# An antibody Fv against a stress-response A/B barrel protein

The target was a stress-response A/B barrel domain-containing protein from Bacteroidota, possibly one domain of a longer chain. Its site combined a mostly helical stretch from D73 to T89, the loop residues K15 and L94, and a strand from E95 to L97.

Target sequence: MKEEPVRHIVVLKFKDGASKEKVQQITDAFASLERKIPGITSFEHGVNNSQENLNKGFTHVFMVTFENIKARDAYLPHPEHQKFVELLTGSGILEDLFVVDFSLKLKK

Starting Fv: VH: EVQLVESGGVLVKPGGSLKLSCAASGFKVRFFAMSWVRQTPEKRLEWVATIRPLEDITYYTDDVKGRFTVSRDNARNNLFLQMSHLRSEDTGIYYCSRSRFGIGMNFWGRGTTLTVSS VL: DIQMTQSPTSLSVSVGETVTITCRISENIDGKLAWYQQKEGKSPQLLVYAATYLADGVPSRFSGSGSGTQYSLKINSLQSEDFGNYYCQHYYSYPLTFGGGTKVEIK

The two are predicted to dock like this:
């Protein structure tokens, strides 16, 4: 039985004056989870380049795709994910974040 | 280094009020679910209250609803438990703890002792 | 409320023995279970989360297992620093509840 993939979108807002080196450290650590945690089928990220000025200060977008809901549920408690969360929230440069998850409706 | 330090526990008469504090360092309380757990004299652990990360959504064990309020001050990185109408059954060691979704309470403070007695 | 039945309530054991503590749950909690250790005069410390993952710094002689409504904590070759109280706890839904505890004592 096939289950729908799940998209996990994390959008970060960093404090004014945040170190570019620390931002890169966080980006690299997040990207590394793809090879450390099973069930991730893709990892994509980028920096906001929208010209509408509606990003509300959020600049870095990360999209993790899981093969199914079970894989996403296993990701949350995974020790490598927990280590990343500690790095992110303890970095001193994070101002805000938001997270959305949804099951992907695949086109035929 | 993550640290949690509770304070404010004292002897209080039944019916009294008290505010407990928890000073956090090494992380921002805004990003974590923060909880109060008490340990009875019989050594049982009882969850009291939780405040969710980012938003001030709160949950309480039934026997403290209407009497206790959990809150936090994100700017000062403090967690609070405001207690009123205290009963002898509220006696215990009160811990603050930090947790995240998908993981239990991974850091605990040293506790502060509340005694409710005539 | 989800009820948690922890057994045994106490154990008297020697260093080097293997200990198993069980936690039975009144409904399926989907592996959202933690184990805590509390040494005399200290606060609880997380040992295991998500039923099977060891918290940072926890020795590999500890292991968690189980699913659904029944979970276990195992201590292989118990050491002198392992004596104390052990508690299971679910975080599947509010209210959160703890097991009644298991005292593990020498001899």
């Amino acid at each position: 039985m096939k289950e729908e993939p799940v998209r996990h979108i994390v959008v970060l807002k960093f404090k004014d004056g945040a170190s570019k080196e620390k931002v890169q450290q966080i980006t690299d650590a997040f990207a590394s989870l793809e090879r450390k945690i099973p069930g991730i089928t893709s990892f994509e990220h980028g920096v906001n380049n929208s010209q509408e000025n509606l990003n509300k200060g959020f600049t870095h977008v990360f999209m993790v795709t899981f093969e199914n809901i079970k894989a996403r549920d296993a990701y949350l408690p995974h020790p490598e994910h927990q280590k990343f969360v500690e790095l992110l929230t303890g970095s001193g440069i994070l101002e805000d974040l938001f997270v959305v998850d949804f099951s992907l409706k695949l086109k035929k | 280094e993550v640290q949690l330090v509770e304070s404010g526990g004292v002897l209080v008469k039944p019916g009294g009020s008290l505010k407990l504090s928890c000073a956090a360092s090494g992380f921002k309380v805004r990003f974590f679910a923060m909880s109060w757990v008490r340990q009875t004299p019989e050594k049982r652990l009882e969850w009291v209250a939780t405040i969710r990360p980012l938003e001030d959504i709160t949950y309480y064990t039934d026997d403290v609803k209407g009497r206790f309020t959990v809150s936090r001050d994100n700017a000062r990185n403090n967690l609070f438990l405001q207690m009123s109408h205290l009963r002898s059954e509220d006696t215990g060691i009160y811990y603050c703890s930090r947790s995240r979704f998908g993981i239990g309470m991974n850091f605990w403070g040293r506790g502060t002792t509340l005694t409710v007695s005539s | 409320d989800i009820q948690m039945t922890q057994s045994p309530t106490s154990l008297s054991v020697s260093v080097g023995e293997t200990v198993t503590i069980t936690c039975r749950i009144s409904e399926n909690i989907d592996g959202k279970l933690a184990w805590y250790q509390q040494k005399e005069g200290k606060s609880p410390q997380l040992l295991v989360y998500a039923a099977t993952y060891l918290a940072d710094g926890v020795p590999s002689r500890f292991s968690g297992s189980g699913s659904g409504t029944q979970y276990s904590l195992k201590i292989n070759s118990l050491q002198s620093e392992d004596f104390g109280n052990y508690y299971c706890q679910h975080y599947y839904s509010y209210p959160l509840t703890f097991g009644g505890g298991t005292k593990v004592e020498i001899k």

All structures and binding outcomes described here were computed, not measured. Binder residues are marked HC (heavy chain) or LC (light chain) and numbered sequentially along each chain; unmarked residues belong to the target. Each round was compared with the template, the best design up to that point.

Initially, HC F31, HC F32 and HC L54 covered the patch formed by T89, L94 and L97. HC R30 and HC R98 made salt bridges with D96 and E86, respectively, while CDR-H3 and CDR-L2 lay along the helical stretch.

## The CDR-H2 and CDR-H3 loops

Round 1 introduced HC T58E, and predicted affinity stayed about the same. Neither side chain at this CDR-H2 position made steady contact with the target, so the added charge probably had nothing to act on.

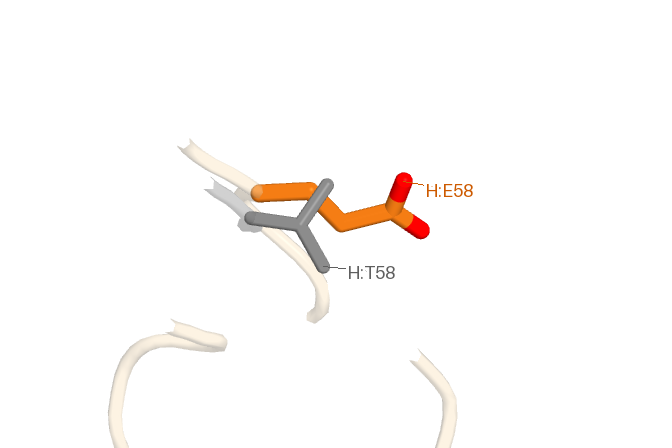
HC T58E, with no target residue near enough to draw; close-ups show the old side chain in gray, the new in orange and target residues in blue. These views use one predicted model apiece and draw its polar contacts as dashes; the text goes by what most predictions agree on, which may be fewer bonds.

In round 2, HC L54N + HC G102L ranked level with the template. The polar asparagine gave up the contact with L97. In CDR-H3, where glycine had only grazed P77, leucine settled against L76 as HC F101 left it, and LC Y49 gained a hydrogen bond to the P77 backbone. Gains and losses may have cancelled, and the pair was not kept.

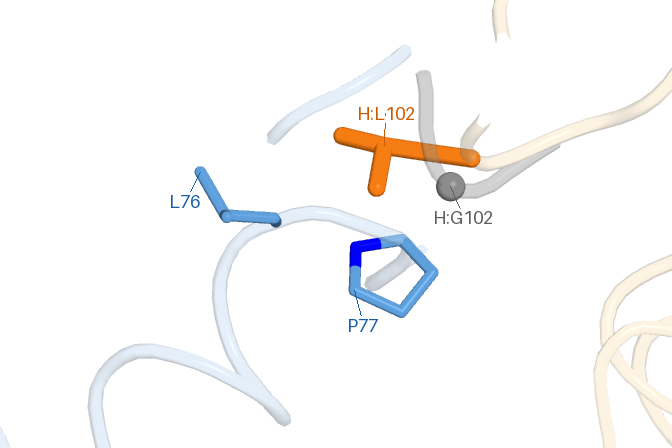
HC G102L with target L76 and P77.

The predicted effect of HC I103Y in round 3 was neutral. Tyrosine preserved the packing against Q82 and added a hydrogen bond to it, while LC Y53 reached P77. The extra bond may merely have replaced one with water, and the template stood.

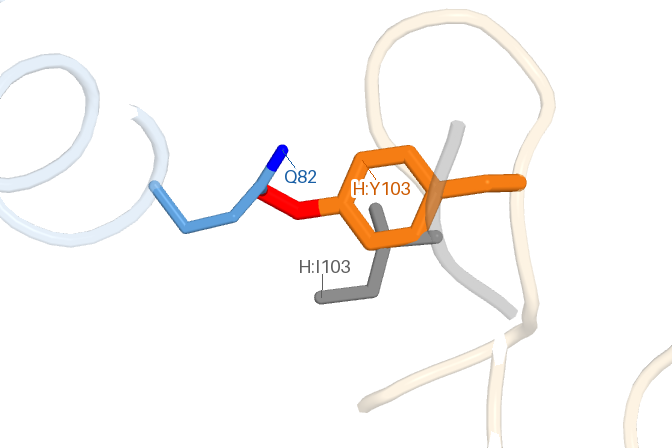
HC I103Y with target Q82.

With HC F101R + HC G102N in round 4, predicted affinity fell sharply. Phenylalanine had rested on L76 and glycine had been near P77, but the variant could not be placed reliably on the target. Two polar side chains may have suited this nonpolar spot poorly, though their effects could not be separated.

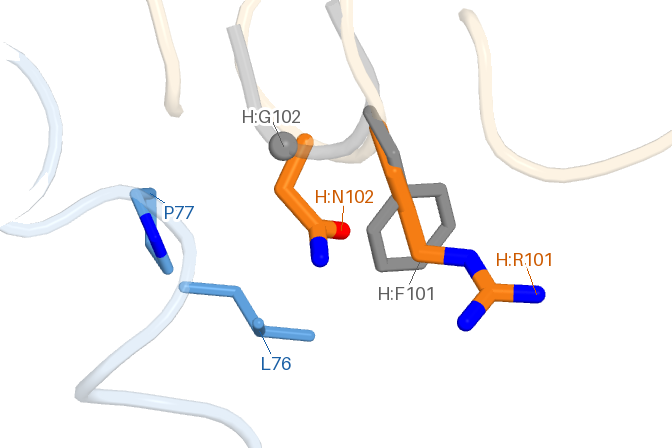
HC F101R + HC G102N with target L76 and P77.

Round 5 combined HC R100S + HC I103V, and predicted affinity rose. Arginine had leaned on V85, whereas serine only brushed Q82; valine retained isoleucine's packing on Q82. LC Y49 bonded to the P77 backbone and LC Y53 packed against that proline, suggesting that a slimmer CDR-H3 let the light chain sit closer. The pair entered the template.

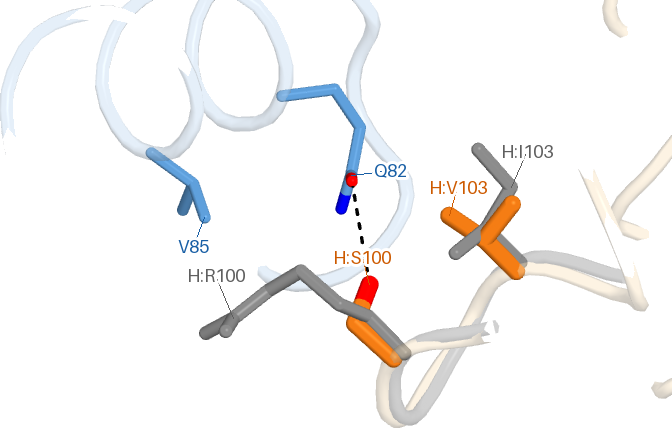
HC R100S + HC I103V with target Q82 and V85.

HC F101S, in round 6, left predicted affinity essentially unchanged and was not retained. The ring had by then been only skimming L76 and Q82. With serine, a backbone hydrogen bond to Q82 appeared and the LC Y49 bond disappeared. The aromatic side chain seemed dispensable.

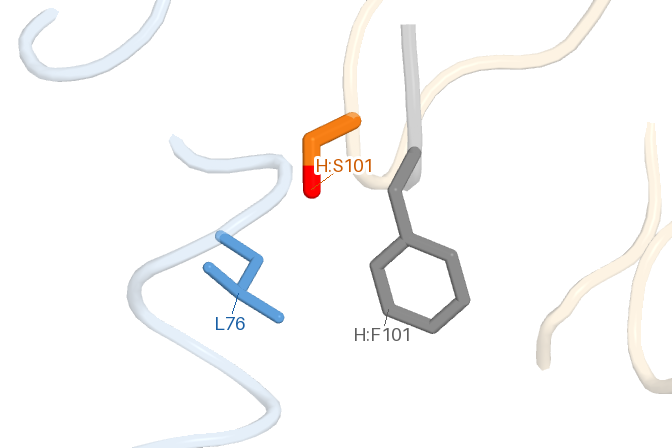
HC F101S with target L76.

## CDR-H1 and the surface around T89

Round 7 paired HC F32G + HC S100E and ranked far worse. The phenylalanine's packing on T89 and the serine's light contact with Q82 both vanished, and the Fv took a different pose. Removing the ring, or bringing an acid toward a helix that already carried E86, could each have contributed.

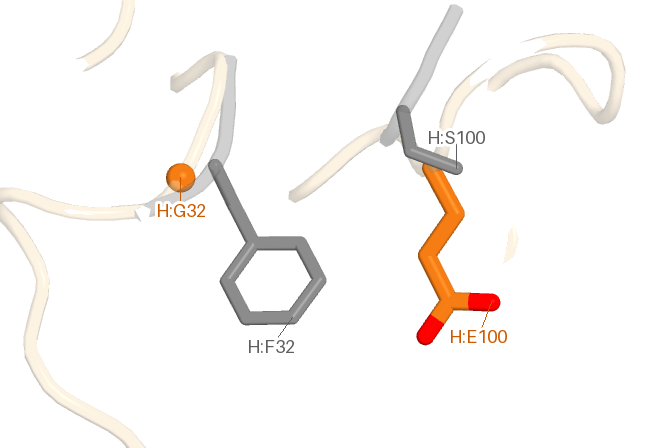
HC F32G + HC S100E, with the old binder overlaid on the new pose and no target residue near enough to draw.

Predicted affinity increased with HC K28E in round 8. The lysine had no steady contact in the template, although it had been near K15 in the starting design. Glutamate lightly touched K15 and T89, so a better charge match was a plausible cause. Nearby, HC R30 lost its D96 salt bridge, approached K15 and bonded to the L94 backbone, while the LC Y49 bond was lost. The substitution was carried forward.

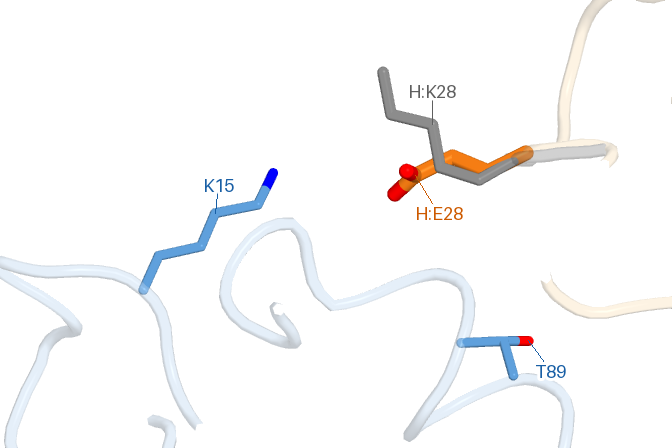
HC K28E with target K15 and T89.

In round 9, HC F31L made no appreciable difference to the ranking. Leucine covered T89 and L94 but not L97; meanwhile HC R30 packed against E95 and the LC Y49 bond returned. A smaller hydrocarbon side chain apparently sufficed, but the template kept phenylalanine.

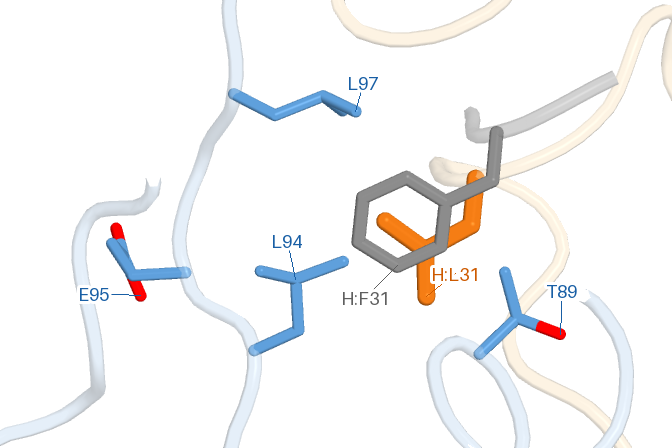
HC F31L with target T89, L94, E95 and L97.

For HC F31D + HC F101Y in round 10, the predicted effect was strongly negative. HC F31 had covered T89, L94 and L97, and HC F101 had packed on V85 with a backbone hydrogen bond to Q82. No dependable pose emerged for the variant. Placing a carboxylate against leucines would be costly, but the tyrosine could not be excluded as a cause.

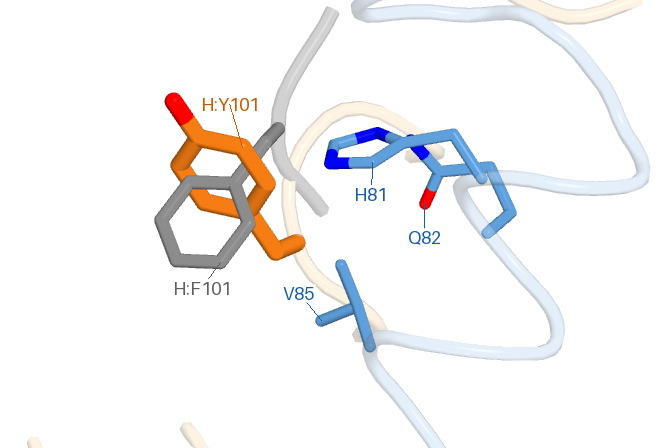
HC F101Y with target H81, Q82 and V85.

## The L97 strand and neighbouring E86

Predicted affinity decreased in round 11, with HC L54V + HC R98H. The shorter valine no longer reached L97, and histidine, shorter than arginine and mostly uncharged, lost the E86 salt bridge. LC D56 also came close to the like-charged E86. HC F101 regained L76 and HC R30 moved away from K15, but these changes evidently did not compensate.

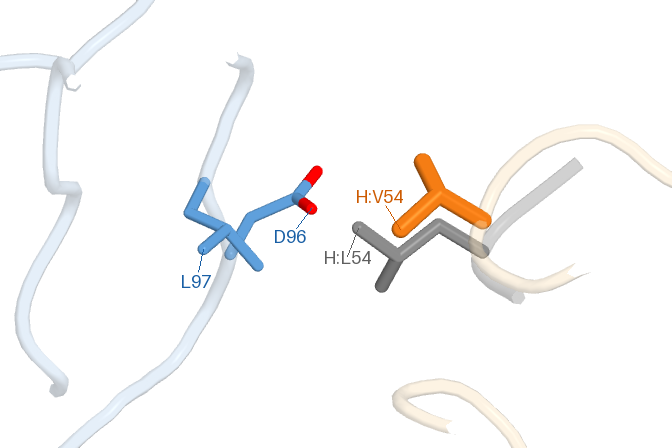
HC L54V with target D96 and L97.

Round 12 brought HC E55Q, which ranked better and joined the template. Neither residue at this CDR-H2 position touched the target steadily, so contacts did not explain the gain. Removing a negative charge may have eased longer-range repulsion from the acidic E95 and D96.

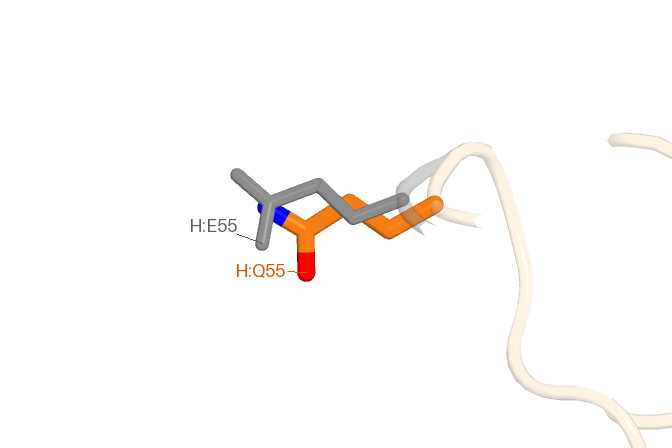
HC E55Q, with no target residue near enough to draw.

HC F31Y followed in round 13, and predicted affinity fell steeply. Tyrosine kept the packing on T89 and L94 and even added a hydrogen bond to the L94 backbone, so the contacts offered no clear explanation. Taken with the leucine and aspartate variants, the result suggested that this patch tolerated hydrocarbon better than polar groups.

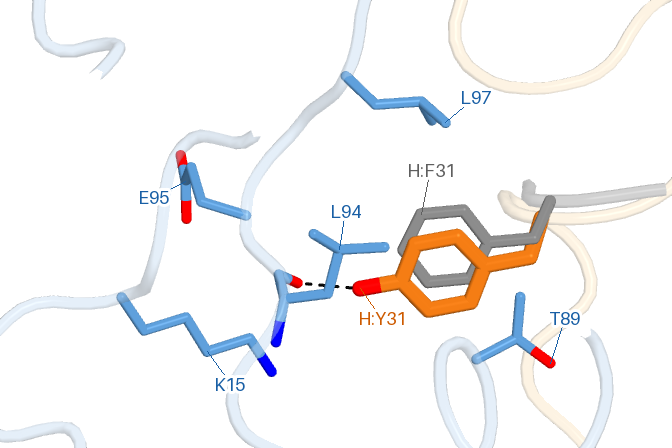
HC F31Y with target K15, T89, L94, E95 and L97.

## CDR-L1, CDR-H3 and the helical face

In round 14, HC F101E + LC K32R raised predicted affinity, and both were adopted. Glutamate gave up the packing on L76 but kept the backbone hydrogen bond to Q82. In CDR-L1, lysine had made no steady contact, whereas arginine's longer side chain, rich in hydrogen-bond donors, bonded to the D73 backbone. LC Y53 also gained contact with H78. The new bond offered a plausible explanation, although the gain belonged to the pair.

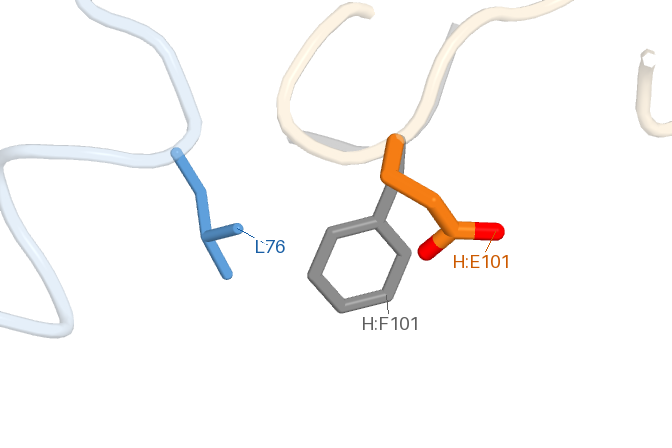
HC F101E with target L76.

With LC R32E in round 15, the design ranked much worse. The bond to D73 disappeared and the pose changed. Glutamate could not donate a hydrogen bond to a backbone carbonyl and was probably repelled by the aspartate. This supported a preference for positive charge here, without showing how much arginine had improved on lysine.

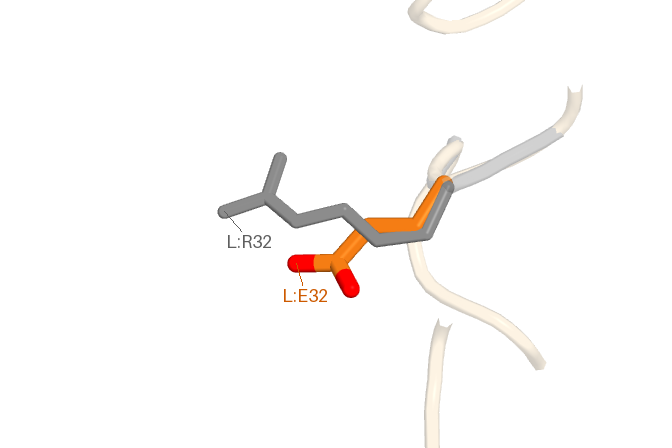
LC R32E, with the old binder overlaid on the new pose and no target residue near enough to draw.

Round 16 tested HC R98N alone, and the predicted effect was strongly negative. The short, neutral asparagine lost the salt bridge to E86, and the Fv shifted to another pose. Together with the histidine variant, this pointed to the ion pair as an anchor.

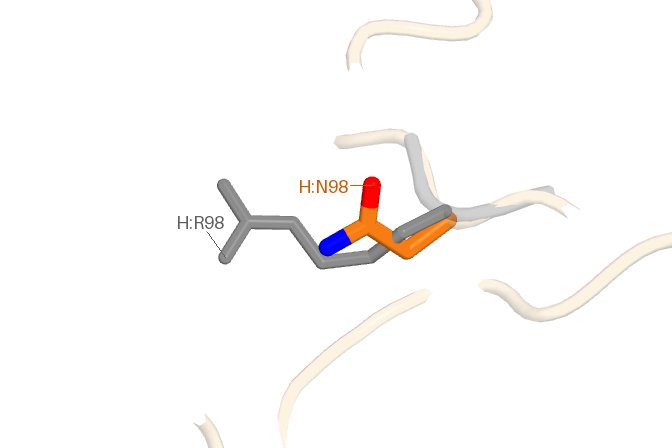
HC R98N, with the old binder overlaid on the new pose and no target residue near enough to draw.

In round 17, HC G102L produced a large decrease in predicted affinity. Glycine had been just touching P77; leucine instead grazed E86 in an altered pose. The same substitution had been tolerated alongside HC L54N in round 2, so its cost seemed to depend on context. The remodelled CDR-H3 may have left less room for it.

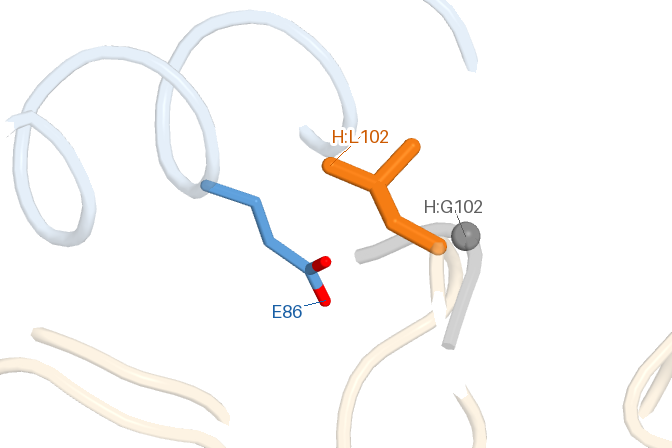
HC G102L with target E86, the old binder overlaid on the new pose.

## The interface as a whole

The best design was the template from round 14, carrying HC K28E + HC E55Q + HC R100S + HC F101E + HC I103V + LC K32R. It ranked far better than the start, and its interface was predicted with confidence, although HC R30 remained near the like-charged K15, as did LC D30 near D73.

Final Fv: VH: EVQLVESGGVLVKPGGSLKLSCAASGFEVRFFAMSWVRQTPEKRLEWVATIRPLQDITYYTDDVKGRFTVSRDNARNNLFLQMSHLRSEDTGIYYCSRSSEGVGMNFWGRGTTLTVSS VL: DIQMTQSPTSLSVSVGETVTITCRISENIDGRLAWYQQKEGKSPQLLVYAATYLADGVPSRFSGSGSGTQYSLKINSLQSEDFGNYYCQHYYSYPLTFGGGTKVEIK

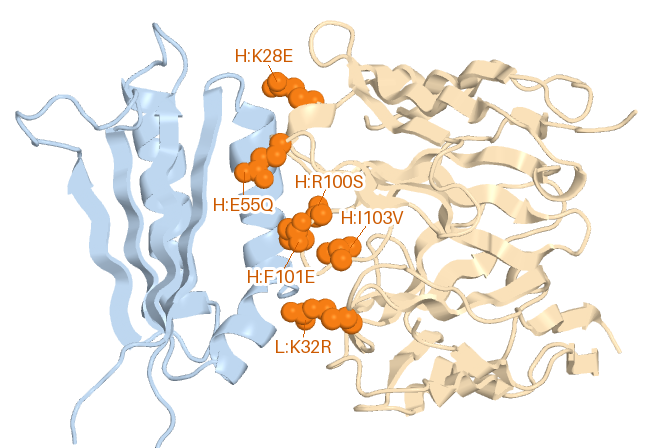
The whole final complex, with the target in pale blue, the binder in pale orange and side chains that differ from the start as orange spheres.

The predictions favored a nonpolar patch supported by two arginines. Phenylalanine or leucine at HC 31 covered T89 and L94, assisted by HC F32 on T89 and HC L54 on L97. HC R98 paired with E86, and LC R32 bonded to the D73 backbone. HC R30 held the backbone of L94 and E95, and LC A50 and LC Y53 lined the stretch from P77 to P79, though these three positions were never varied.

Around that core, the predictions preferred an acid at HC 28 near K15, a neutral amide at HC 55, and a compact CDR-H3 with serine at HC 100, glycine at HC 102 and valine at HC 103; HC 101 needed no ring. They disfavored polar groups at HC 31, an acid at LC 32, loss of the HC 98 arginine and, in the final loop, bulk at HC 102. An added hydrogen bond alone was no assurance of higher predicted affinity.